# Edits to a minibinder against a PqqD family protein

The target is a PqqD family protein from Actinomycetes, possibly one domain of it: MPGGSTPVRLHPDVSTTDTDDGTVLLNERTGRYWQLNNTGAHVLRELLDGHQPAAIATGLANRYGIDSQQAERDVSAVIERLRGSELVIS

The starting design is an 85-residue minibinder: MRRRRRIRRKIERFRKPLEKILKKFERRMRRRLRRRFGGESRSVIDEIVRKPIEKLRSQLMQMFEKQLKKPPSVAVIEENEIELV

The two are predicted to dock like this:
Amino acid sequence: MPGGSTPVRLHPDVSTTDTDDGTVLLNERTGRYWQLNNTGAHVLRELLDGHQPAAIATGLANRYGIDSQQAERDVSAVIERLRGSELVIS
Amino acid sequence: MRRRRRIRRKIERFRKPLEKILKKFERRMRRRLRRRFGGESRSVIDEIVRKPIEKLRSQLMQMFEKQLKKPPSVAVIEENEIELV
């Protein structure tokens, strides 16, 4: 395994537009788009800032007052969707 | 009644971000159309992009309104697409 994590970036074709209640991501090449609520947008921002999933989950649990194991599952699911939809790359 | 006022305020605040998204999509469509149909007049290109842009506007607003009805504590990511011309 590499000795450190590779920085996560938005895919070059993806643009984001922030709203008061989340974020809309648009793949400008394909015309596919995704909507994140505030919790999902928080995960994305933390990921792009270089934080690790475990730290993101801890912050999520503290910020929104939710169970730590639930936060870990939510963070993992959002990250898997972001990667699987090619919205982020590393 | 209190929740309805909050929702209407959120919809109104979404109009600016929505316009930014539509401009990005429109700019991209026009670039592709120029490459494919390089000799066409601007008025022809304007006509071709009008319907897809209006459809995208409706879809983005619908997704936003749908998302407002979901609990905020659950991380949500929903996807959709529109065919380019």
């Amino acid at each position: 395994m590499p000795g450190g994590s590779t920085p996560v970036r938005l895919h070059p074709d993806v643009s984001t537009t922030d709203t008061d209640d989340g974020t809309v991501l648009l793949n400008e090449r394909t015309g596919r788009y995704w909507q994140l609520n505030n919790t999902g947008a928080h995960v994305l921002r933390e990921l792009l800032d270089g934080h690790q999933p475990a730290a993101i989950a801890t912050g999520l649990a503290n910020r929104y007052g939710i169970d730590s194991q639930q936060a870990e599952r939510d963070v993992s699911a959002v990250i898997e969707r972001l990667r699987g939809s090619e919205l982020v790359i590393s | 009644m209190r929740r309805r006022r909050r929702i209407r305020r959120k919809i109104e605040r979404f109009r600016k971000p929505l316009e930014k998204i539509l401009k990005k999509f429109e700019r991209r469509m026009r670039r592709r159309l120029r490459r494919r149909f390089g000799g066409e007049s601007r008025s022809v290109i304007d006509e071709i992009v009008r319907k897809p842009i209006e459809k995208l506007r409706s879809q983005l607003m619908q997704m936003f309104e749908k998302q407002l009805k979901k609990p905020p504590s659950v991380a949500v990511i929903e996807e959709n697409e529109i065919e380019l011309v």

The site spans the target's strands and loops from S15 to N37 and an adjoining helical surface that includes T39, Y64 and R81. The binder's first helix lies across target T17, T19, V24 and L26, and its second covers target Y33 and Q35. A loop then leads into binder residues 76 to 81, a strand that pairs with the target backbone at Y33, Q35 and N37.

All structures are computed, and each effect is judged from a prediction model's interface score, with nothing measured in the lab. Each step edits the current lead, which is initially the starting design.

## Step 1: P71->L

Binder P71, in the loop after the second helix, only grazes target N37. Changing it to leucine is predicted to impair binding, and the edit is dropped. The variant cannot be placed reliably on the target. Since the proline makes so little contact, its contribution may be to restrict the shape of the loop.

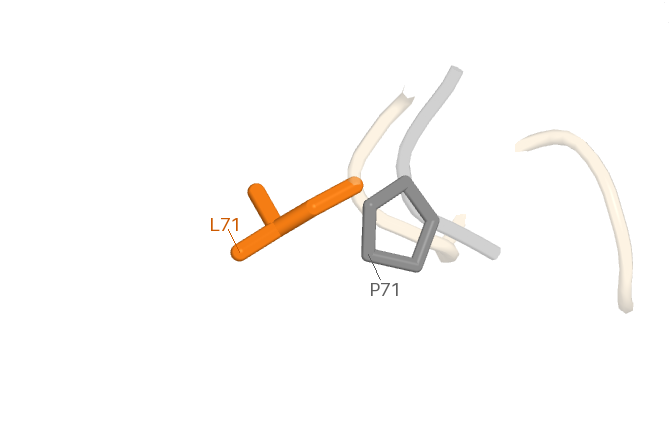
P71->L is shown with the old side chain gray and the new one orange; target residues, blue in close-ups, are too distant to be drawn here. These views use one predicted model apiece and draw its polar contacts as dashes; the description keeps to bonds found in a majority of the models.

## Step 2: A75->I

Binder A75 sits at the end of the same loop, against target T39. With isoleucine here, the design is far superior by the score and becomes the current lead. I75 reaches target V43, L60, D74, V75 and V78, while binder S73 gains contact with target Y64. The larger, branched side chain probably fills a mostly hydrophobic pocket between the target's helices, outweighing losses such as the salt bridge from binder E79 to target R81.

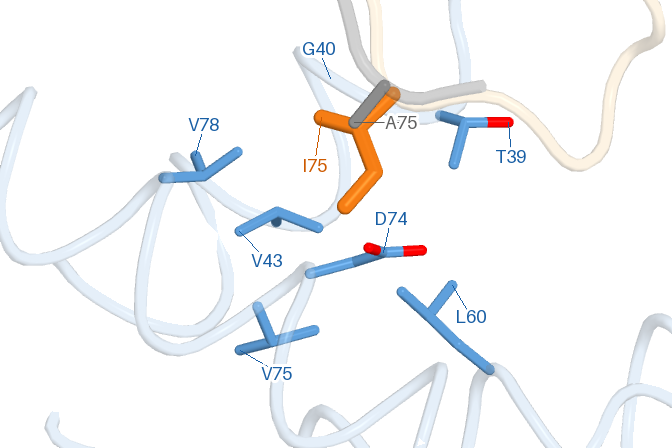
A75->I is shown with target T39, V43, L60, D74, V75 and V78.

## Step 3: K10->Y and R28->Q

In the first helix, binder K10 forms a salt bridge with target D21, and binder R28 lies against target E28 and hydrogen bonds to its backbone. Substituting tyrosine and glutamine, respectively, is predicted to destabilize the complex severely, so neither is kept. No dependable binding arrangement emerges. Removing positive charges beside acidic target residues is a plausible cause, though the two effects cannot be separated.

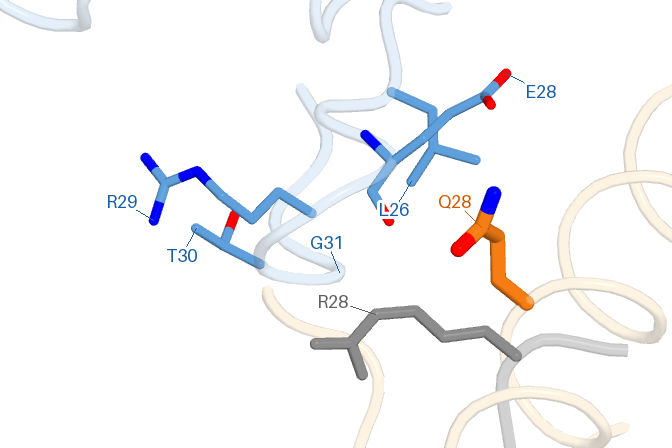
R28->Q is shown with target L26 and E28 to G31.

## Step 4: P52->Y

Binder P52 lies in the second helix and has no consistent contact with the target. The tyrosine variant is inferior by the score, and proline stays. Y52 has no lasting target partner either, so the contacts do not explain the result.

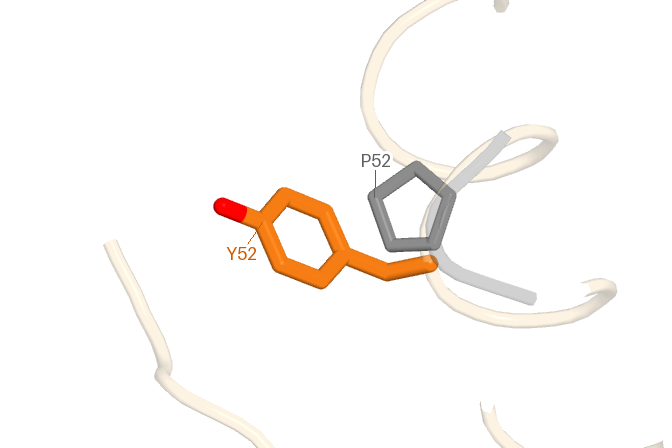
P52->Y is shown with the old binder laid onto the new pose and no target residue near enough to draw.

## Step 5: E81->G

Binder E81 ends the strand and rests against target R32. Glycine in its place is predicted to impair binding greatly, leaving the current lead unchanged. G81 hardly reaches that arginine, and binder I75 loses contact with target V43 and V75. The glutamate may help seat the strand through both packing and a charge complementary to the arginine.

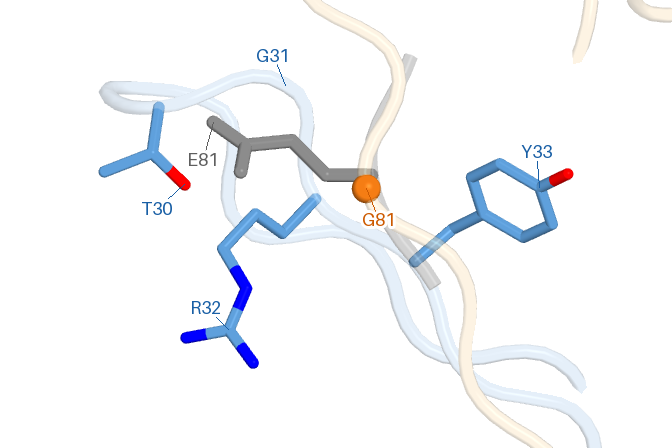
E81->G is shown with target T30, G31, R32 and Y33.

## Step 6: P72->I and S73->M

In the binder loop, the backbone of P72 hydrogen bonds to target T39, and S73 touches target Y64. The variant with isoleucine and methionine is far inferior by the score and is discarded. I72 keeps the bond and adds target Y64, and M73 extends to target I66, but binder I75 loses target V43, L60 and V75. The new loop contacts may come at the expense of pocket packing.

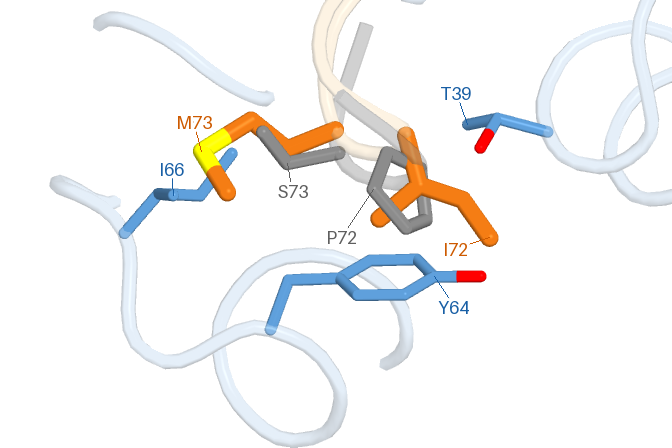
P72->I and S73->M are shown with target T39, Y64 and I66.

## Step 7: K10->L and P72->G

Leucine replaces binder K10, the salt-bridge partner of target D21, and glycine replaces binder P72, whose backbone bonds to target T39. Together they are predicted to destabilize the complex greatly, and the current lead stands. The variant's position on the target is uncertain. Loss of the charge pair, a more flexible loop, or both could be responsible.

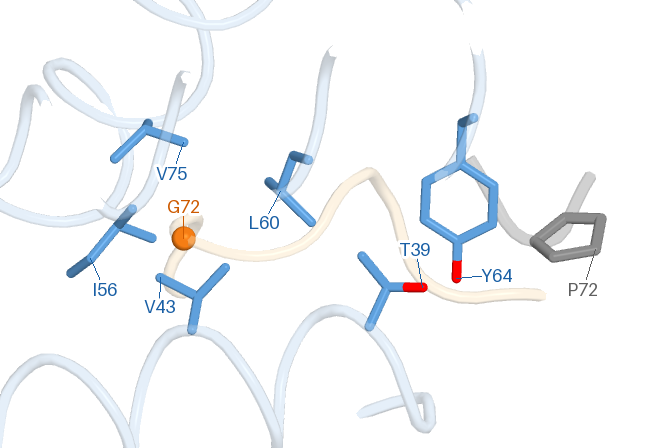
P72->G is shown with the variant laid onto the earlier design's pose, near target T39, V43, L60 and Y64.

## Step 8: R28->Y and N80->G

Binder R28 contacts target E28, while binder N80 lies against target Y33 and pairs with it backbone to backbone. Tyrosine at 28 with glycine at 80 is predicted to improve binding, and both join I75 in the current lead.

Y28 lies along target E28, T30 and G31 and hydrogen bonds to the backbone of T30 and G31. G80 retains the strand pairing, and binder E79 regains its salt bridge with target R81. The tyrosine's ring and hydroxyl seem well suited to this target turn, but the glycine may also contribute, and neither edit is tested alone.

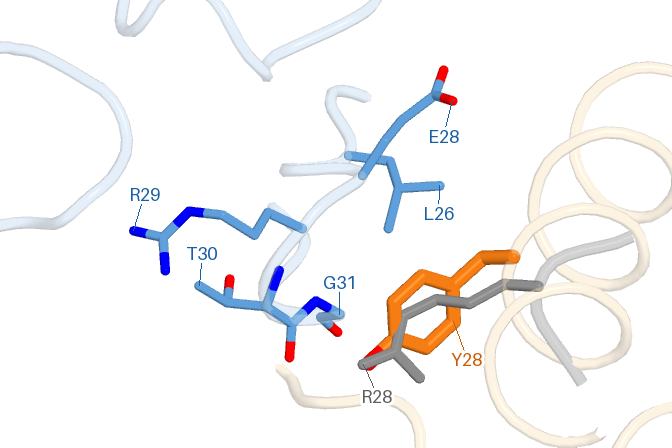
R28->Y is shown with target L26, E28, R29, T30 and G31.

## Step 9: R9->L

Binder R9, in the first helix, makes no persistent target contact. Leucine leaves predicted binding essentially unchanged and is not adopted. Some contacts shift elsewhere, but L9 also stays off the interface, which probably explains why losing this charge matters little.

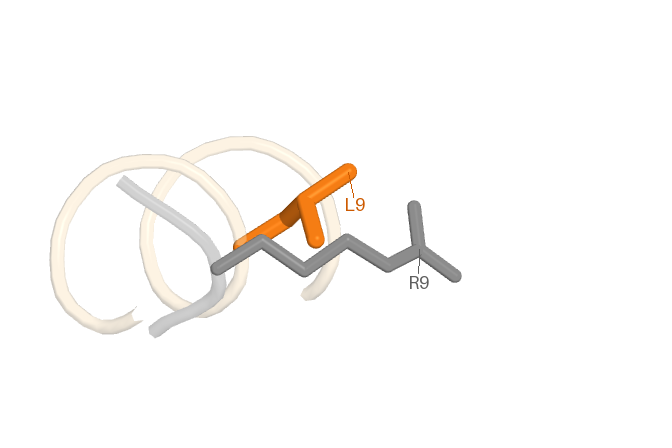
R9->L is shown with no target residue close enough to draw.

## Step 10: L56->M and S73->T

Binder L56, in the second helix, touches target Y33, and binder S73 touches target Y64. By the score, the variant with methionine and threonine is inferior to the current lead and is set aside. M56 keeps its partner and T73 adds target I66, while binder F25 loses target V24 and binder I75 loses target V43. Threonine branches close to the backbone and could alter the loop, but this pair alone cannot establish the cause.

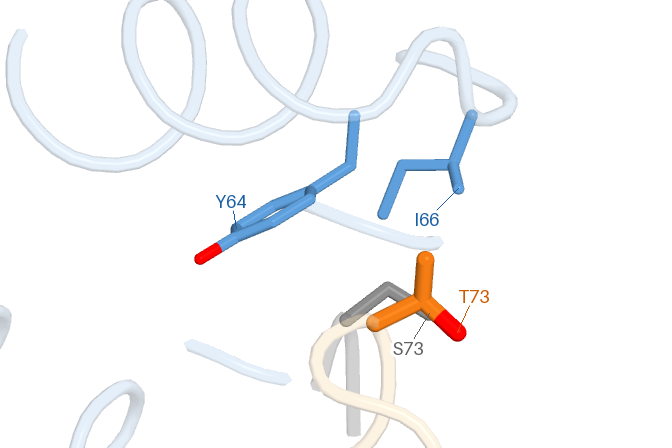
S73->T is shown with target Y64 and I66.

## Step 11: L56->M

Binder L56, beside target Y33, now changes to methionine on its own. The result is comparable by the score, and leucine is retained. M56 still contacts the tyrosine, as expected for a hydrophobic side chain of similar size. The previous decline therefore seems to come from S73->T, alone or in combination.

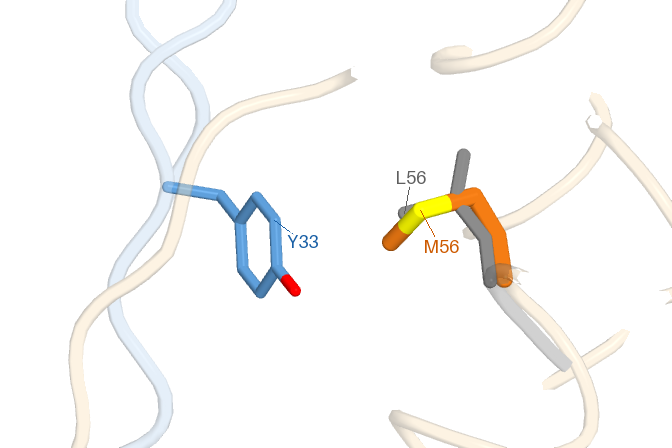
L56->M is shown with target Y33.

## Step 12: P72->V and S73->Y

In the current lead, binder P72 and S73 both touch target Y64, and the P72 backbone bonds to target T39. Valine and tyrosine make little difference to the predicted stability of the complex and are not carried forward. V72 preserves the proline's contacts and Y73 adds target I66, while binder I75 loses target V43. Extra packing at this edge appears to bring no net benefit.

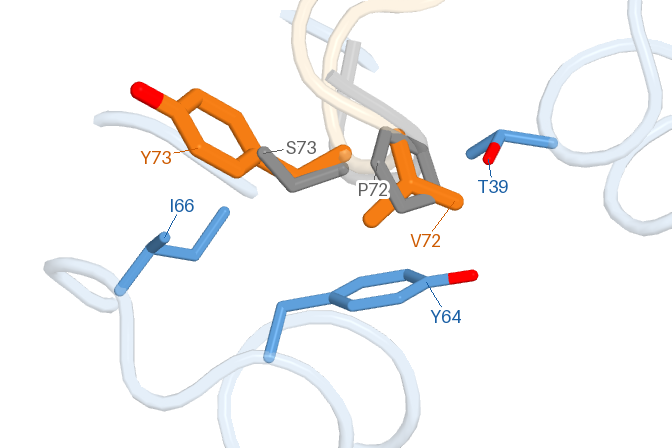
P72->V and S73->Y are shown with target T39, Y64 and I66.

## Step 13: F64->L and P72->D

Binder F64, in the second helix, rests on target D21, and binder P72 meets target T39 and Y64. With leucine and aspartate in their places, predicted binding is about the same, so the current lead remains. L64 only brushes target D21 and Q35, whereas D72 keeps both partners. The bond to target T39 uses the binder's backbone, which may be why such a different side chain fits.

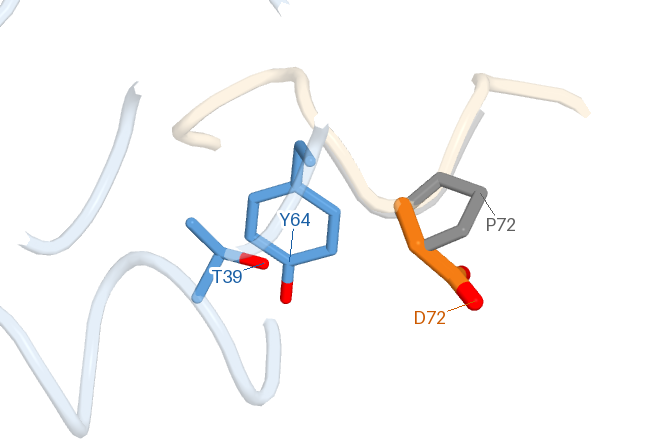
P72->D is shown with target T39 and Y64.

## Step 14: F64->L

Leucine alone now replaces binder F64 next to target D21. This variant is roughly level with the current lead by the score and is not kept. L64 again makes only marginal contact, and binder L68 again moves against target D21. That neighbor may compensate for the missing ring.

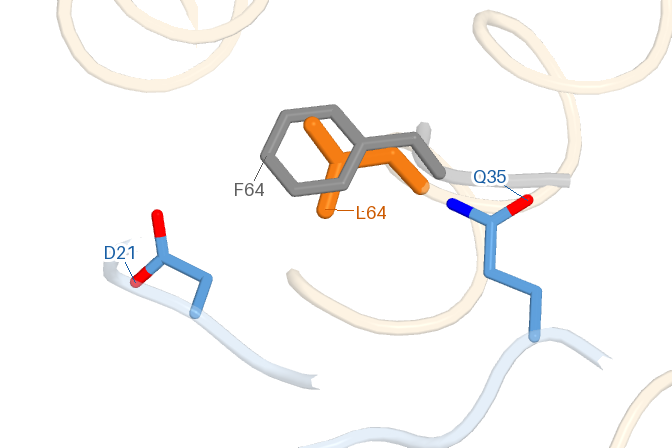
F64->L is shown with target D21 and Q35.

## Step 15: V76->S and I77->Q

In the binder strand, V76 pairs with target N37, and I77 nestles against target L36, R81 and L82. Serine and glutamine are predicted to destabilize the complex, and both are dropped. S76 preserves the backbone bonds, but Q77 lies against target W34 and R81 and loses the leucines. Reduced hydrophobic packing is a likely cause, although serine's lower preference for strands could also matter.

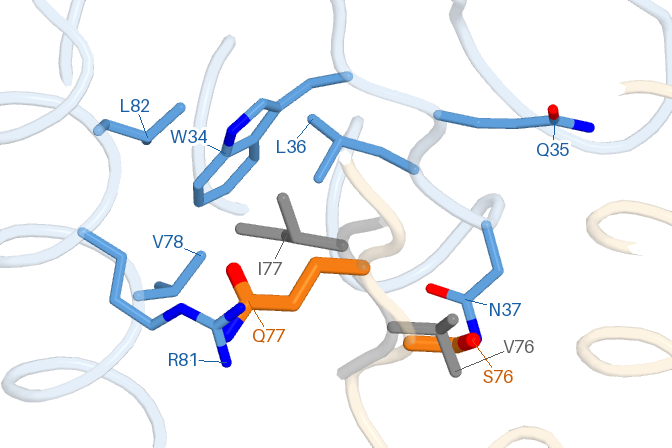
V76->S and I77->Q are shown with target W34, L36, N37, R81 and L82.

## Step 16: M63->Y

Binder M63 spans target Y33 and Q35 from the second helix. A tyrosine here is predicted to impair binding, so methionine stays. Y63 keeps only target Q35, and binder I75 loses target L60 and V75. The rigid ring probably fits this surface less well than a flexible chain.

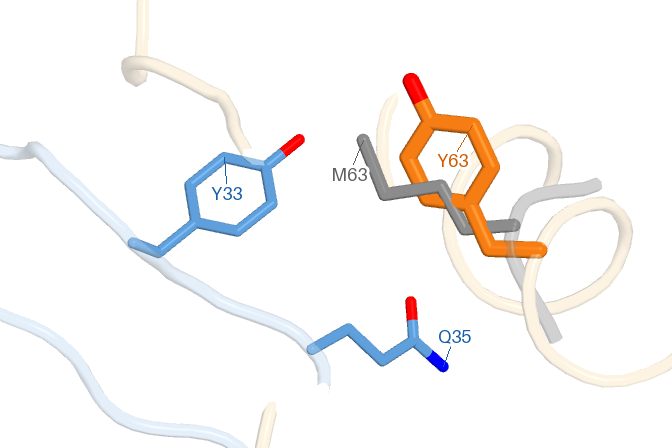
M63->Y is shown with target Y33 and Q35.

## Step 17: R13->N and F25->N

Binder R13 forms a salt bridge with target D20, and binder F25 covers target V24, L26 and Y33. Asparagine at both positions gives a design that is far inferior by the score and is discarded. N13 scarcely reaches the aspartate, and N25 retains only target L26. Both the broken charge pair and the uncovered hydrophobic patch could contribute.

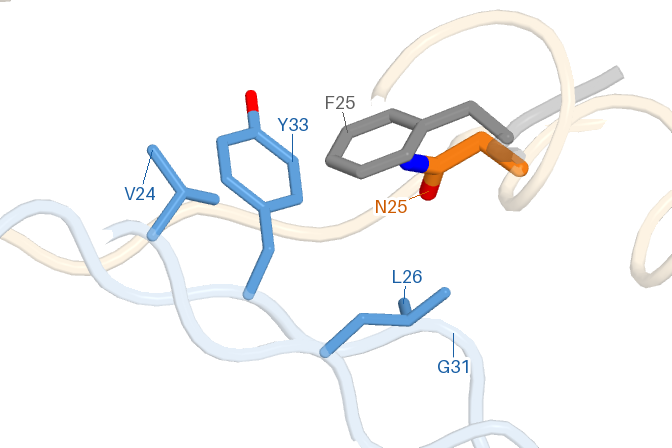
F25->N is shown with target V24, L26, G31 and Y33.

## Step 18: P17->V and P72->A

Binder P17 touches target T19 from the first helix, and binder P72 contacts target T39 and Y64. Exchanging them for valine and alanine has no appreciable effect on predicted binding, and the current lead is kept. Both new residues reproduce the old contacts, suggesting that neither position depends on the proline ring.

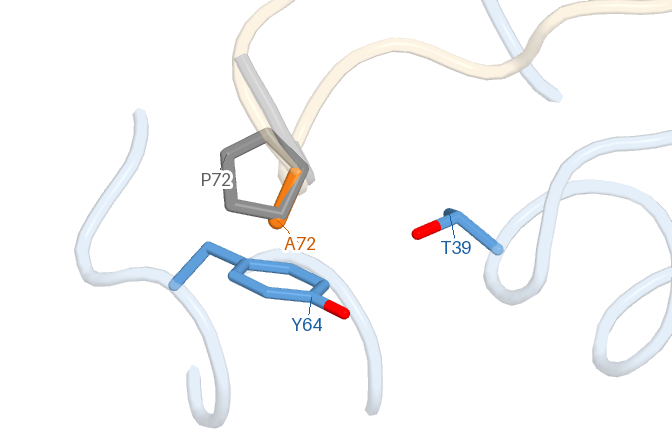
P72->A is shown with target T39 and Y64.

## Step 19: Y28->N and S73->W

Binder Y28 engages target E28, T30 and G31, and binder S73 sits by target Y64. Asparagine and tryptophan together are predicted to impair binding and are not adopted. N28 reaches only target E28, while W73 adds target I66. The shorter side chain's loss of target T30 and G31 is a plausible reason, though the bulky tryptophan cannot be excluded.

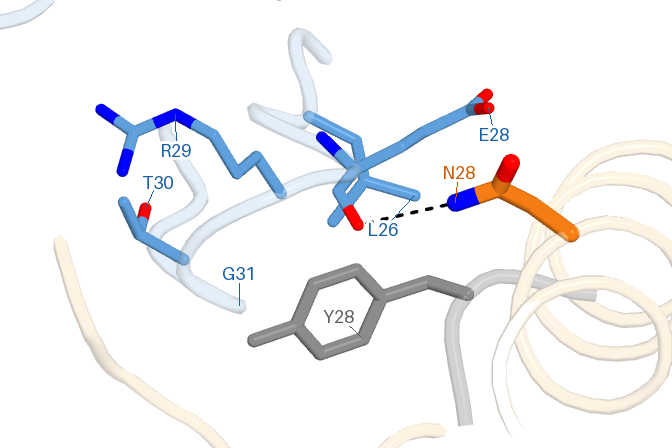
Y28->N is shown with target L26 and E28 to G31.

## The design with R28->Y, A75->I and N80->G

The best design overall comes from step 8 and is far superior to the start by the score. Its interface is predicted with confidence.

Its sequence is: MRRRRRIRRKIERFRKPLEKILKKFERYMRRRLRRRFGGESRSVIDEIVRKPIEKLRSQLMQMFEKQLKKPPSVIVIEEGEIELV

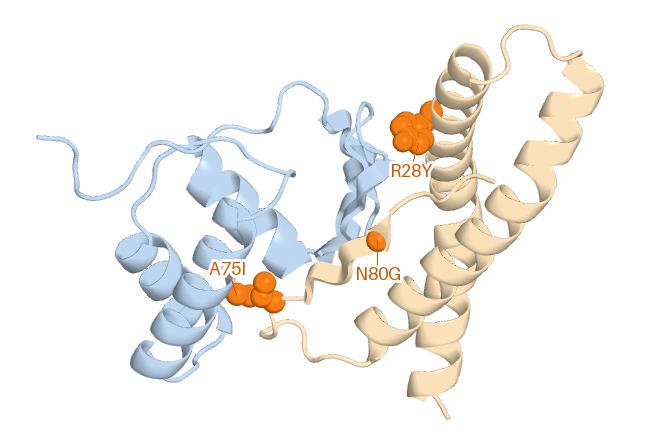
The whole final complex is shown with the target pale blue, the binder pale orange and the side chains that differ from the start as orange spheres.

## What the predictions favor against this target

The clearest preference is for a sizeable hydrophobic side chain at binder position 75, where isoleucine enters the pocket lined by target V43, L60, V75 and V78. The predictions also favor a following strand that pairs with the target backbone, with hydrophobic I77 against target L36 and L82 and glutamate at 81 beside target R32.

On the binder helices, they favor an aromatic residue at 25 over target V24, L26 and Y33, and a flexible hydrophobic residue at 63. Tyrosine at binder position 28 suits the target turn from E28 to G31, together with glycine at binder position 80. Basic residues at binder positions 10 and 13 complement target D21 and D20. The evidence for binder positions 10, 13, 25, 28, 77 and 80 comes only from paired edits and is less certain.

Binder positions 9, 17, 56 and 64 tolerate the replacements tried, and 72 accepts valine, aspartate or alanine in the pairs tested. Larger residues at 73 reach target I66, yet no variant carrying one is predicted to improve binding. The predictions argue against polar replacements at the binder's hydrophobic contacts, tyrosine at 63 and glycine at 81. They also favor keeping binder P52 and P71, even though these make little or no contact with the target.